A binder for this site has to cover exposed leucine, methionine and tyrosine side chains that lie among charged residues and backbone carbonyls. Burying the greasy groups is favorable, but any polar group stripped of water along with them needs a new partner. The target is the FAD assembly factor SdhE from Thiohalophilus, and the binder is a 74-residue minibinder that meets it with two helices. Every structure and binding outcome here is computed, and none is measured.

Target sequence: MTMLTDSTPEQSRIYWQCRRGMLELDLMLQPFVENHFTRLTQQQRDALATLLTYPDQQLLDYLLGYGVPHDKDVADVAEQIRNAAGT

Starting binder: MSEKEILSDIKIIKIILKNIKKALKAPDRGSKKTKRKIRRNYRAALKHIKRLAKAKKARKAARRFKRKLKRLMN

Here is the predicted structure of the unmutated complex.
């Protein structure tokens, strides 16, 4: 089991939500939270939390750039995750 | 198979291959955790490569990815 060290309760909760059981999503989401979460504003963190409520296939489509979430802040976070994954 | 699905599989395969390469170079590459991660990634890569190969216009790319995967796992 991979866990963040020295994480806040908020970061740990979000990281747990990134454990989707779908490898494709885990490979993009988990490194993003590990490496970028602390630099996100609260508005960006809220948008990330919203993004994580989407069904796995829809989420994957957004992370790969095949669709744009209605909320602009959510769309921006999805793009940040995609860019960090190097796609 | 649509163009979107083909491009999606290509992007996913590239991400998985990158992660296999990283895990194979990790200091703990011999650990049970890392070996399990490599096996899981290998199976997922094959799944997506097989799906990509079903599309006539992507078959060449699928063969190239399969060769890359084989070389990584040698």
């Amino acid at each position: 089991m991979t866990m963040l060290t020295d994480s806040t309760p908020e970061q740990s909760r979000i990281y747990w939500q990134c454990r989707r059981g779908m490898l494709e999503l885990d490979l993009m989401l988990q490194p993003f939270v590990e490496n970028h979460f602390t630099r996100l504003t609260q508005q960006q963190r809220d948008a990330l939390a919203t993004l994580l409520t989407y069904p796995d296939q829809q989420l994957l489509d957004y992370l790969l750039g095949y669709g744009v979430p209605h909320d602009k802040d959510v769309a921006d976070v999805a793009e940040q995750i995609r860019n960090a994954a190097g796609t | 198979m649509s163009e979107k699905e083909i491009l999606s599989d290509i992007k996913i395969i590239k991400i998985i291959l990158k992660n296999i390469k990283k895990a194979l170079k990790a200091p703990d590459r011999g650990s049970k955790k890392t070996k399990r991660k490599i096996r899981r990634n290998y199976r997922a890569a094959l799944k997506h490569i097989k799906r990509l190969a079903k599309a006539k216009k992507a078959r060449k790319a699928a063969r190239r990815f399969k060769r890359k995967l084989k070389r990584l796992m040698n």

Each design is compared with the reference, meaning the best design so far, which at first is the starting binder.

The first change is I15F, in binder helix 1, where Ile15 rests against the target's Leu27, Met28 and Thr87. It greatly weakens predicted affinity. The model finds no reliable placement for the binder, perhaps because a rigid ring cannot fit the space that isoleucine fills.

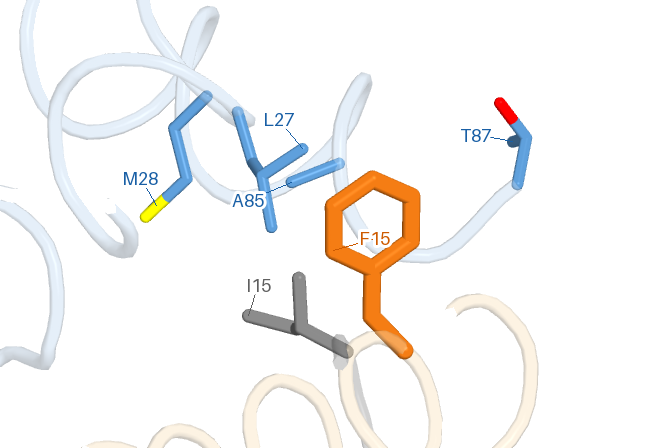
I15F, with the old side chain gray, the new one orange, and target Leu27, Met28, Ala85 and Thr87 blue. These views use one predicted model apiece and draw its polar contacts as dashes; the description keeps to bonds found in a majority of the models.

L7Q/K11L/I15G changes three positions in helix 1. Leu7 grazes target Tyr66, Lys11 lies against target Leu64 and Tyr66 and hydrogen-bonds to the Leu64 backbone, and Ile15 covers the patch around target Leu27. The design is predicted to bind more loosely than the reference. Its pose is uncertain. Leucine cannot make lysine's hydrogen bond, and glycine gives up both packing and helix stability, so either could contribute.

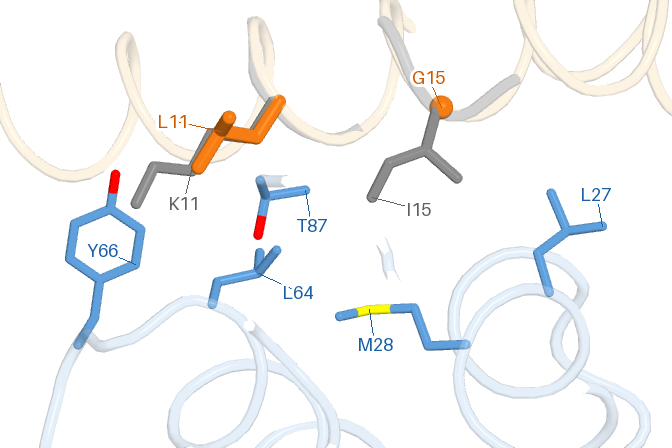
K11L and I15G laid onto the reference pose, with target Leu27, Met28, Leu64 and Tyr66.

I12E replaces the helix 1 isoleucine that sits against target Glu24 and Leu64. Given this change, the model expects much diminished binding. No convincing complex emerges, plausibly because a carboxylate would be partly buried beside a leucine and repelled by Glu24.

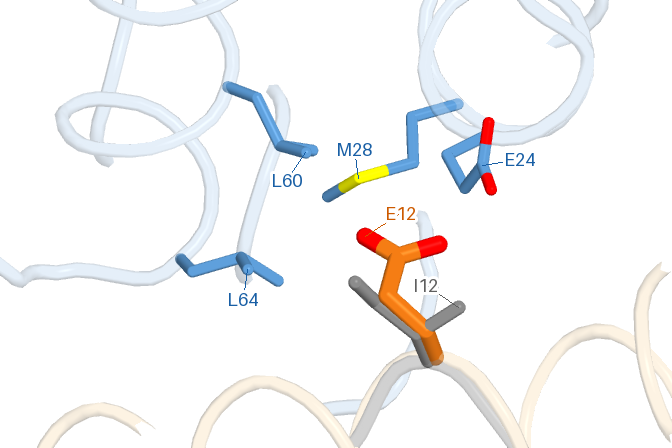
I12E laid onto the reference pose, among target Glu24, Met28, Leu60 and Leu64.

I12Y/N19V alters the same isoleucine together with Asn19, which touches target Leu27 from farther along helix 1. By the prediction, the pair probably impairs binding severely. The contacts cannot be read with confidence. Tyrosine may be too large for position 12, and valine is a poor helix former, but their effects are not separated.

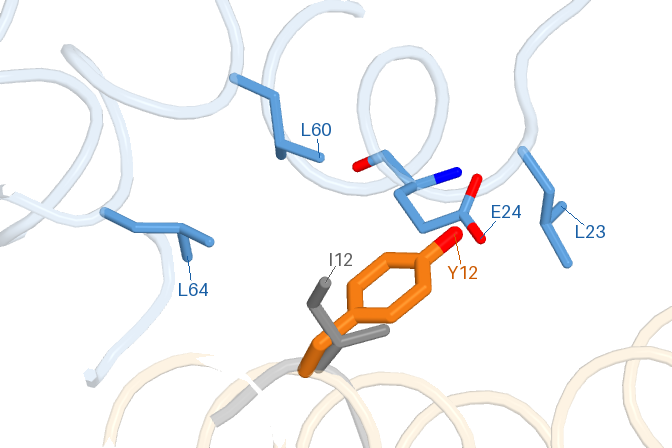
I12Y laid onto the reference pose, with target Leu23, Glu24, Leu60 and Leu64.

I12N/I15Y replaces two neighboring isoleucines that between them cover target Glu24, Leu64, Leu27, Met28 and Thr87. Predicted affinity for this design goes down. The binder has no well-defined position, which would fit a need for aliphatic side chains on this face of helix 1. Nothing in the contacts explains why the loss is smaller than for I15F alone.

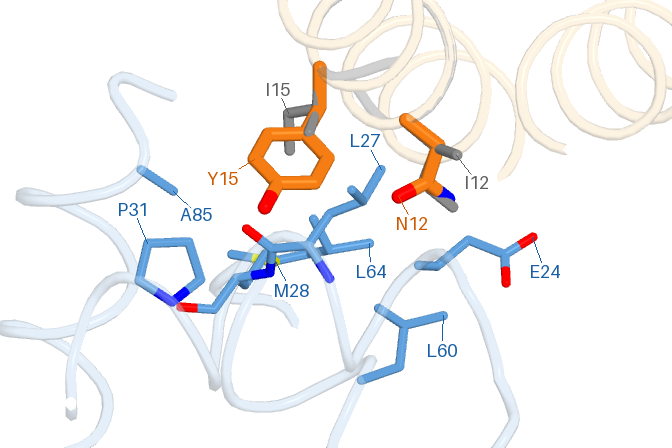
I12N and I15Y laid onto the reference pose, near target Glu24, Leu27, Met28 and Leu64.

K18R/R40Y involves both helices. Lys18 in helix 1 only brushes target Ala85 and Gly86, while Arg40 in helix 2 lies on target Leu23, hydrogen-bonds to the Gly21 backbone and forms a salt bridge with Asp26. The pair sharply weakens computed affinity. The model does not settle on a pose. Losing the arginine's polar contacts may matter in this setting, though tyrosine's bulk or K18R could also be responsible.

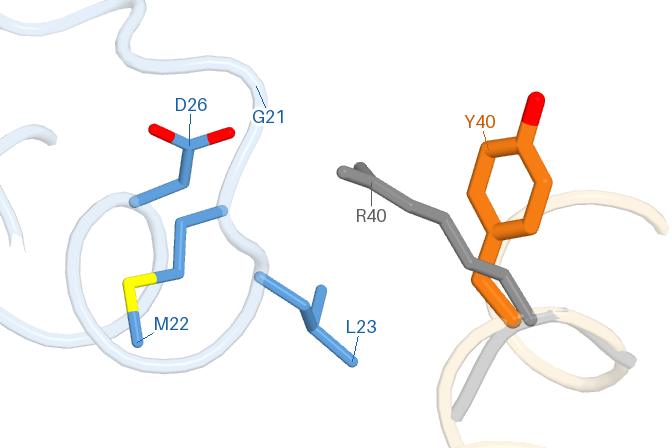
R40Y laid onto the reference pose, with target Gly21, Met22, Leu23 and Asp26.

N19H changes only the helix 1 asparagine that touches target Leu27. The modelled binder is likely tighter than the reference. His19 keeps that contact and adds a hydrogen bond to the Leu27 backbone, suggesting that imidazole reaches a partner the shorter amide misses. The gain comes even though binder Ile15 loses its packing with Leu27 and binder Arg40 loses its salt bridge. N19H is carried forward.

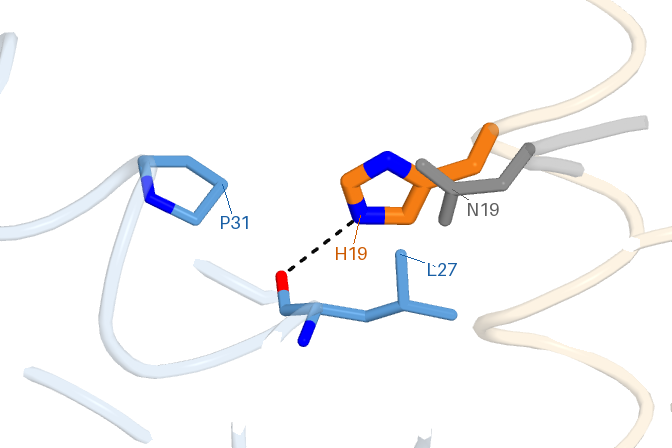
N19H beside target Leu27 and Pro31.

K11R/D28E exchanges Lys11, which contacts target Leu64 and hydrogen-bonds to its backbone, and Asp28, a binder loop residue with no lasting target contact. The model expects diminished binding. Arg11 turns to target Tyr66 for both packing and a hydrogen bond, while Glu28 remains unengaged. Leaving Leu64 is the likelier cost, although the loop change is not tested alone.

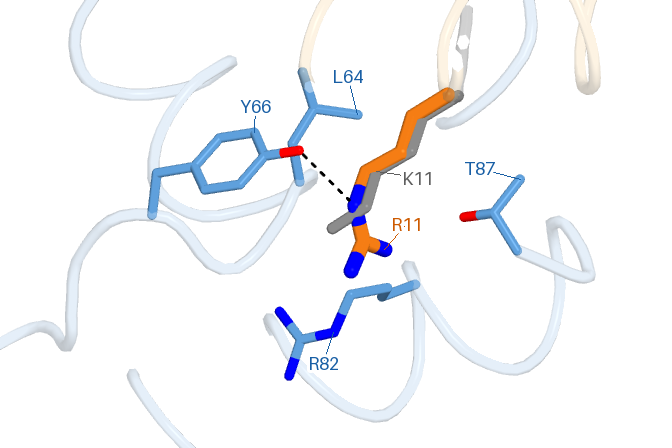
K11R with target Leu64, Tyr66, Arg82 and Thr87.

In S8N/K11Y/K33R, the outgoing residues are Ser8 in helix 1, which skims target Leu64 and Tyr66, Lys11 with its hold on Leu64, and Lys33 in helix 2, which has no steady partner in this reference. In the model, the combination probably impairs binding badly. Yet Asn8 packs against Leu64 and Tyr66 and hydrogen-bonds to the latter, and Tyr11 lies among target Met28, Leu64, Arg82 and Gly86, bonding to the Arg82 backbone. Binder Lys4 and Ile15 also gain contacts, while His19 loses its hydrogen bond. These contacts do not readily explain so large a drop.

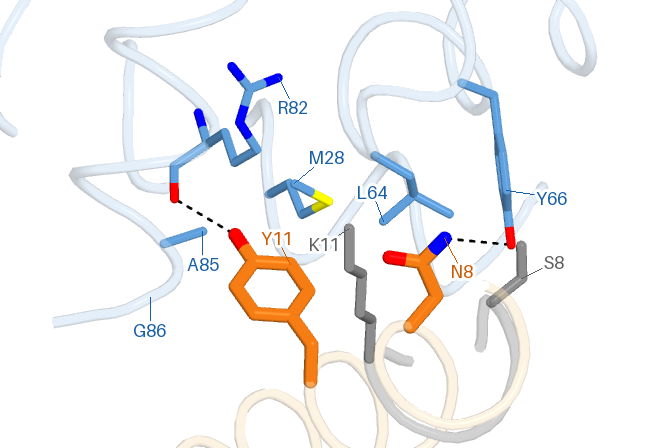
S8N and K11Y with target Met28, Leu64, Tyr66, Arg82 and Gly86.

S8N alone replaces the serine at the edge of target Leu64 and Tyr66. Predicted affinity goes down steeply. No dependable pose is found, so it is unclear why this binder accommodates the larger amide so poorly.

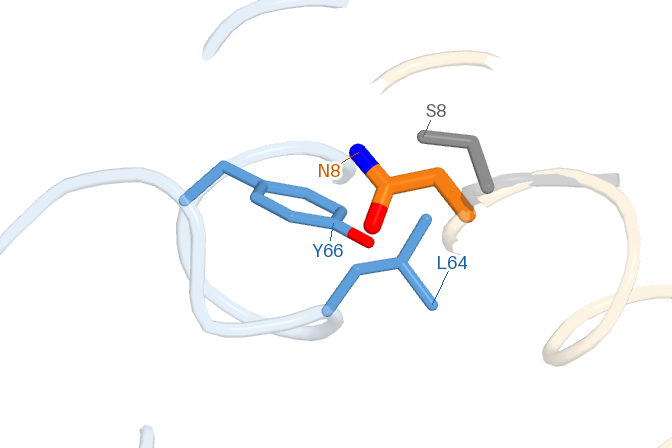
S8N laid onto the reference pose, beside target Leu64 and Tyr66.

K11Y alone removes the lysine that bonds to the backbone of target Leu64. It strongly weakens predicted affinity. Tyr11 touches Leu64 and bonds to the backbone of target Arg82, but without packing against Met28 or Gly86. Binder Lys4 and Ser8 gain hydrogen bonds to target Tyr66, and binder Arg40 recovers its salt bridge. The ring may be incompletely seated, but the triple change seats it more fully and also fares poorly, so the cause remains open.

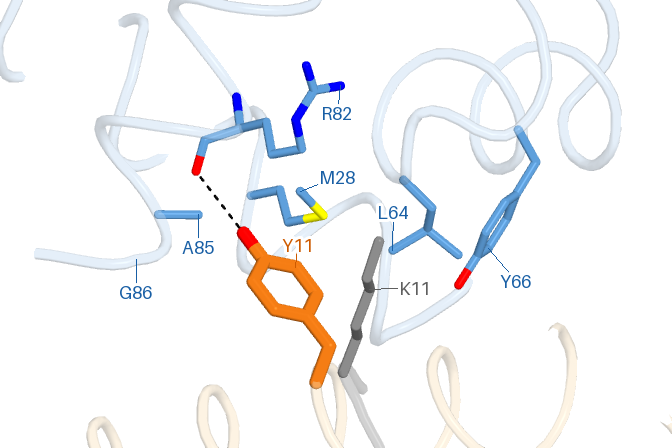
K11Y with target Met28, Leu64, Tyr66 and Arg82.

I12L/R40D/N41Y changes Ile12, against target Glu24 and Leu64, and two helix 2 residues: Arg40, which now only rests on target Leu23, and Asn41, which lightly touches target Leu23 and Leu27. This design is predicted to be tighter than the reference. Leu12 keeps its predecessor's contacts and also reaches target Leu60, and Tyr41 lies across Leu23 and Leu27. Asp40 hardly meets the target, while binder Lys47 gains a salt bridge with Glu24. Fuller burial of the target's leucines is a plausible reason, though no single change can take the credit. All three are carried forward.

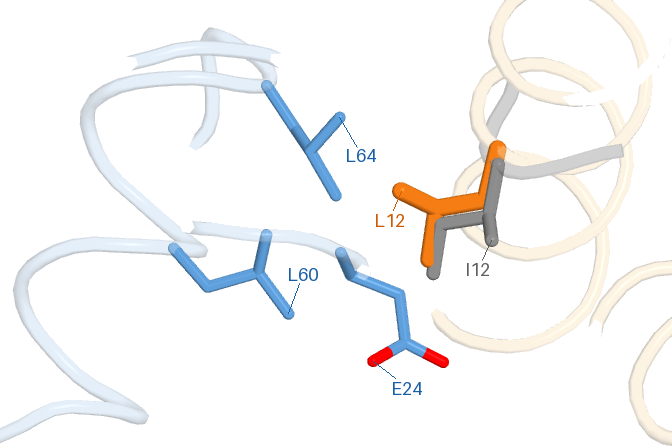
I12L among target Glu24, Leu60 and Leu64.

K4L sits near the start of helix 1, where Lys4 forms a salt bridge with target Asp61 and leans on Tyr66. Given this change, the model expects weaker binding. Leu4 still meets Tyr66, and binder Ser8 now packs there too, but the salt bridge is gone. Nonpolar contact apparently does not repay the loss of a polar partner here.

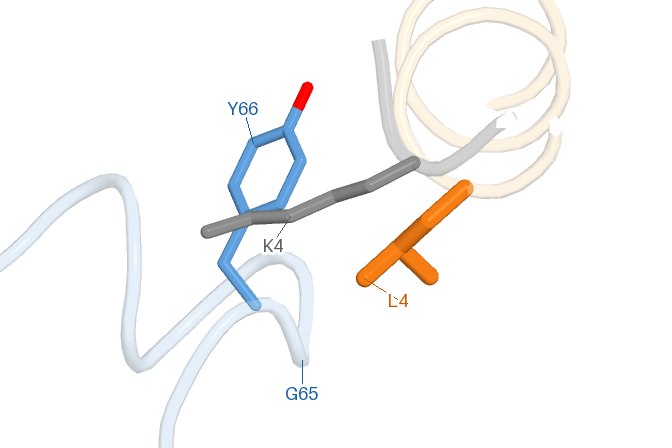
K4L, with the reference binder laid onto the new pose, near target Gly65 and Tyr66.

L12N/K18R/A44V replaces Leu12, which contacts target Glu24, Leu60 and Leu64, Lys18, now bonded to the backbone of target Ala85, and Ala44 in helix 2, which abuts target Leu23. The prediction is that this probably impairs binding heavily. The binder cannot be placed with confidence. Asparagine would put an amide against the target's leucines, and valine may crowd Leu23, but the blame cannot be divided among the three changes.

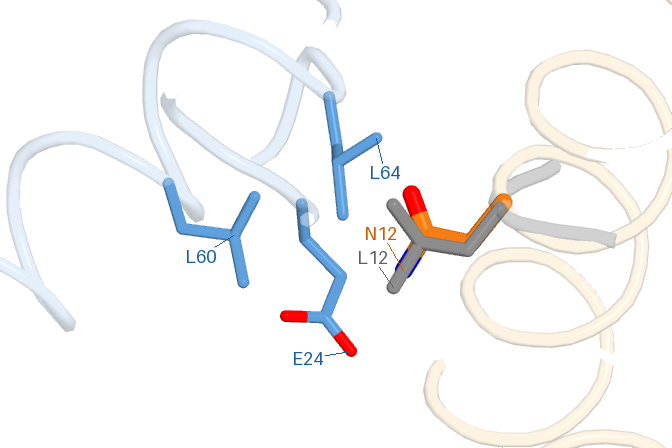
L12N laid onto the reference pose, with target Glu24, Leu60 and Leu64.

L12M puts another hydrophobic side chain in place of the leucine between target Glu24, Leu60 and Leu64. Predicted affinity falls a long way. Met12 retains only the Glu24 contact and leaves both leucines. Shape therefore seems to matter along with hydrophobicity, with a branched side chain filling this spot better than a flexible, unbranched one.

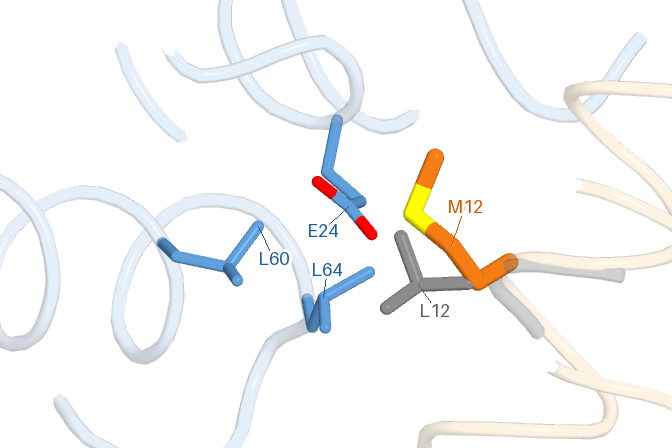
L12M with target Glu24, Leu60 and Leu64.

S8N/K11Y is now made on the reference that carries Leu12, His19, Asp40 and Tyr41. Ser8 again skims target Leu64 and Tyr66, and Lys11 contacts Leu64 and bonds to its backbone. The pair greatly improves predicted affinity. Asn8 sits against Leu64 and hydrogen-bonds to its backbone, as well as to target Tyr66 and Arg82. Tyr11 settles among target Met28, Leu64, Arg82 and Gly86 and bonds to the Arg82 backbone.

Elsewhere, binder Lys4 trades its salt bridge for a bond to the backbone of target Gly65, binder Glu5 meets Tyr66, binder Lys18 bonds to the backbone of target Thr87, and binder Ile15 leaves Met28. One reading is that asparagine takes over lysine's bond to Leu64 while tyrosine buries more surface. The same pair fares poorly alongside K33R on the earlier reference, so its value appears to depend on I12L/R40D/N41Y, on the absence of K33R, or on both. S8N/K11Y is carried forward.

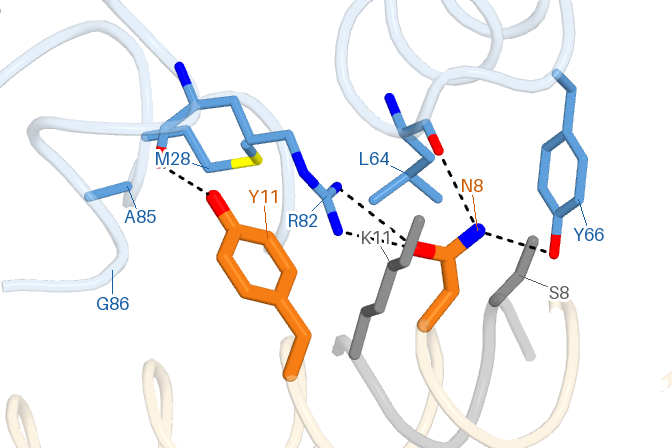
S8N and K11Y among target Met28, Leu64, Tyr66, Arg82 and Gly86.

K4T/Y41E changes Lys4, at target Gly65 and Tyr66, and Tyr41, which covers target Leu23 and Leu27. The model expects greatly diminished binding. It offers no trustworthy pose. Glutamate is probably a poor cover for two leucines, and threonine may be too short to reach Gly65.

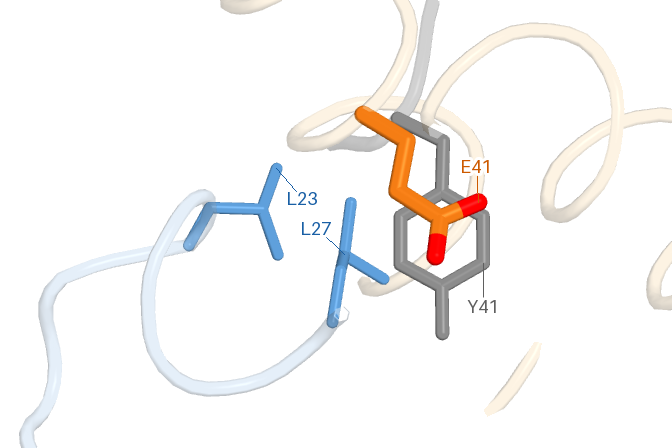
Y41E beside target Leu23 and Leu27.

K4Q removes the charge from the lysine that bonds to the backbone of target Gly65 and rests on Tyr66. It probably makes no difference to modelled binding. Gln4 keeps both interactions, suggesting that a long hydrogen-bond donor is enough once the salt bridge to target Asp61 is no longer in use. The reference keeps Lys4.

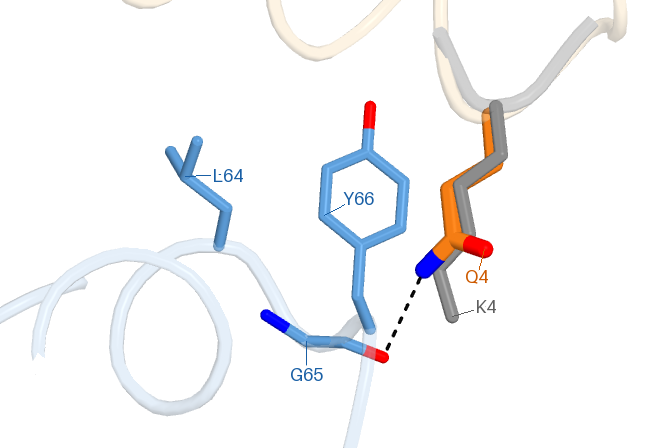
K4Q with target Leu64, Gly65 and Tyr66.

K4I/L12W replaces that same lysine along with Leu12, which in this reference touches target Glu24 and Leu64. Predicted affinity drops sharply. The bound arrangement is unresolved. Isoleucine has no side-chain donor for target Gly65, and tryptophan likely overfills position 12, so both may contribute.

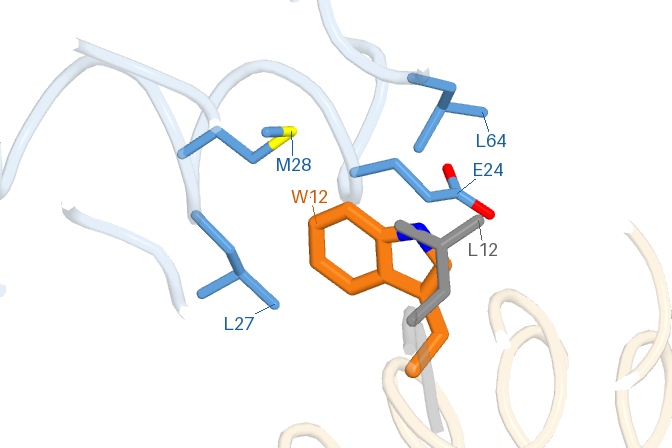
L12W with target Glu24, Leu27, Met28 and Leu64.

The best design overall is S8N/K11Y/I12L/N19H/R40D/N41Y. It is predicted to bind far better than the starting binder, and its interface is modelled with confidence.

Final binder: MSEKEILNDIYLIKIILKHIKKALKAPDRGSKKTKRKIRDYYRAALKHIKRLAKAKKARKAARRFKRKLKRLMN

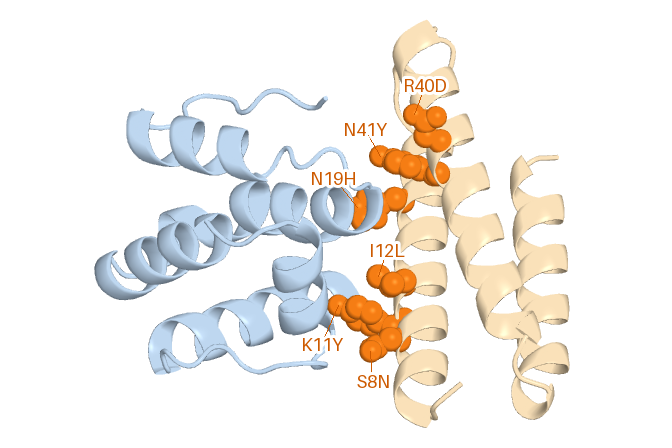
The whole final complex, with the target pale blue, the binder pale orange and the side chains that differ from the start as orange spheres.

The predictions favor a binder whose helix 1 presents branched aliphatic side chains at the center of the site: leucine or isoleucine at position 12 against target Glu24 and Leu64, and isoleucine at 15 against target Leu27 and Ala85. Around them they favor residues that combine packing with hydrogen bonds to the target's backbone. Binder Asn8 and Tyr11 do this at target Leu64 and Arg82, although their benefit appears only as a pair and with the other retained changes. Position 4 suits a long donor such as lysine or glutamine, binder Lys18 reaches the backbone at the target's C-terminus, and histidine is preferred to asparagine at 19, where it ends up simply packed against Leu27.

On helix 2, the favored arrangement has Tyr41 over target Leu23 and Leu27, a small Ala44 beside Leu23, and Lys47 and His48 as polar partners for target Glu24. The predictions argue against aromatic or polar residues at 12 and 15, methionine at 12 and purely nonpolar side chains at 4. Less directly, since these come with other changes, they disfavor glycine at 15 and an acid at 41. Extra contacts alone do not ensure better predicted binding, so each change is best judged together with the residues around it.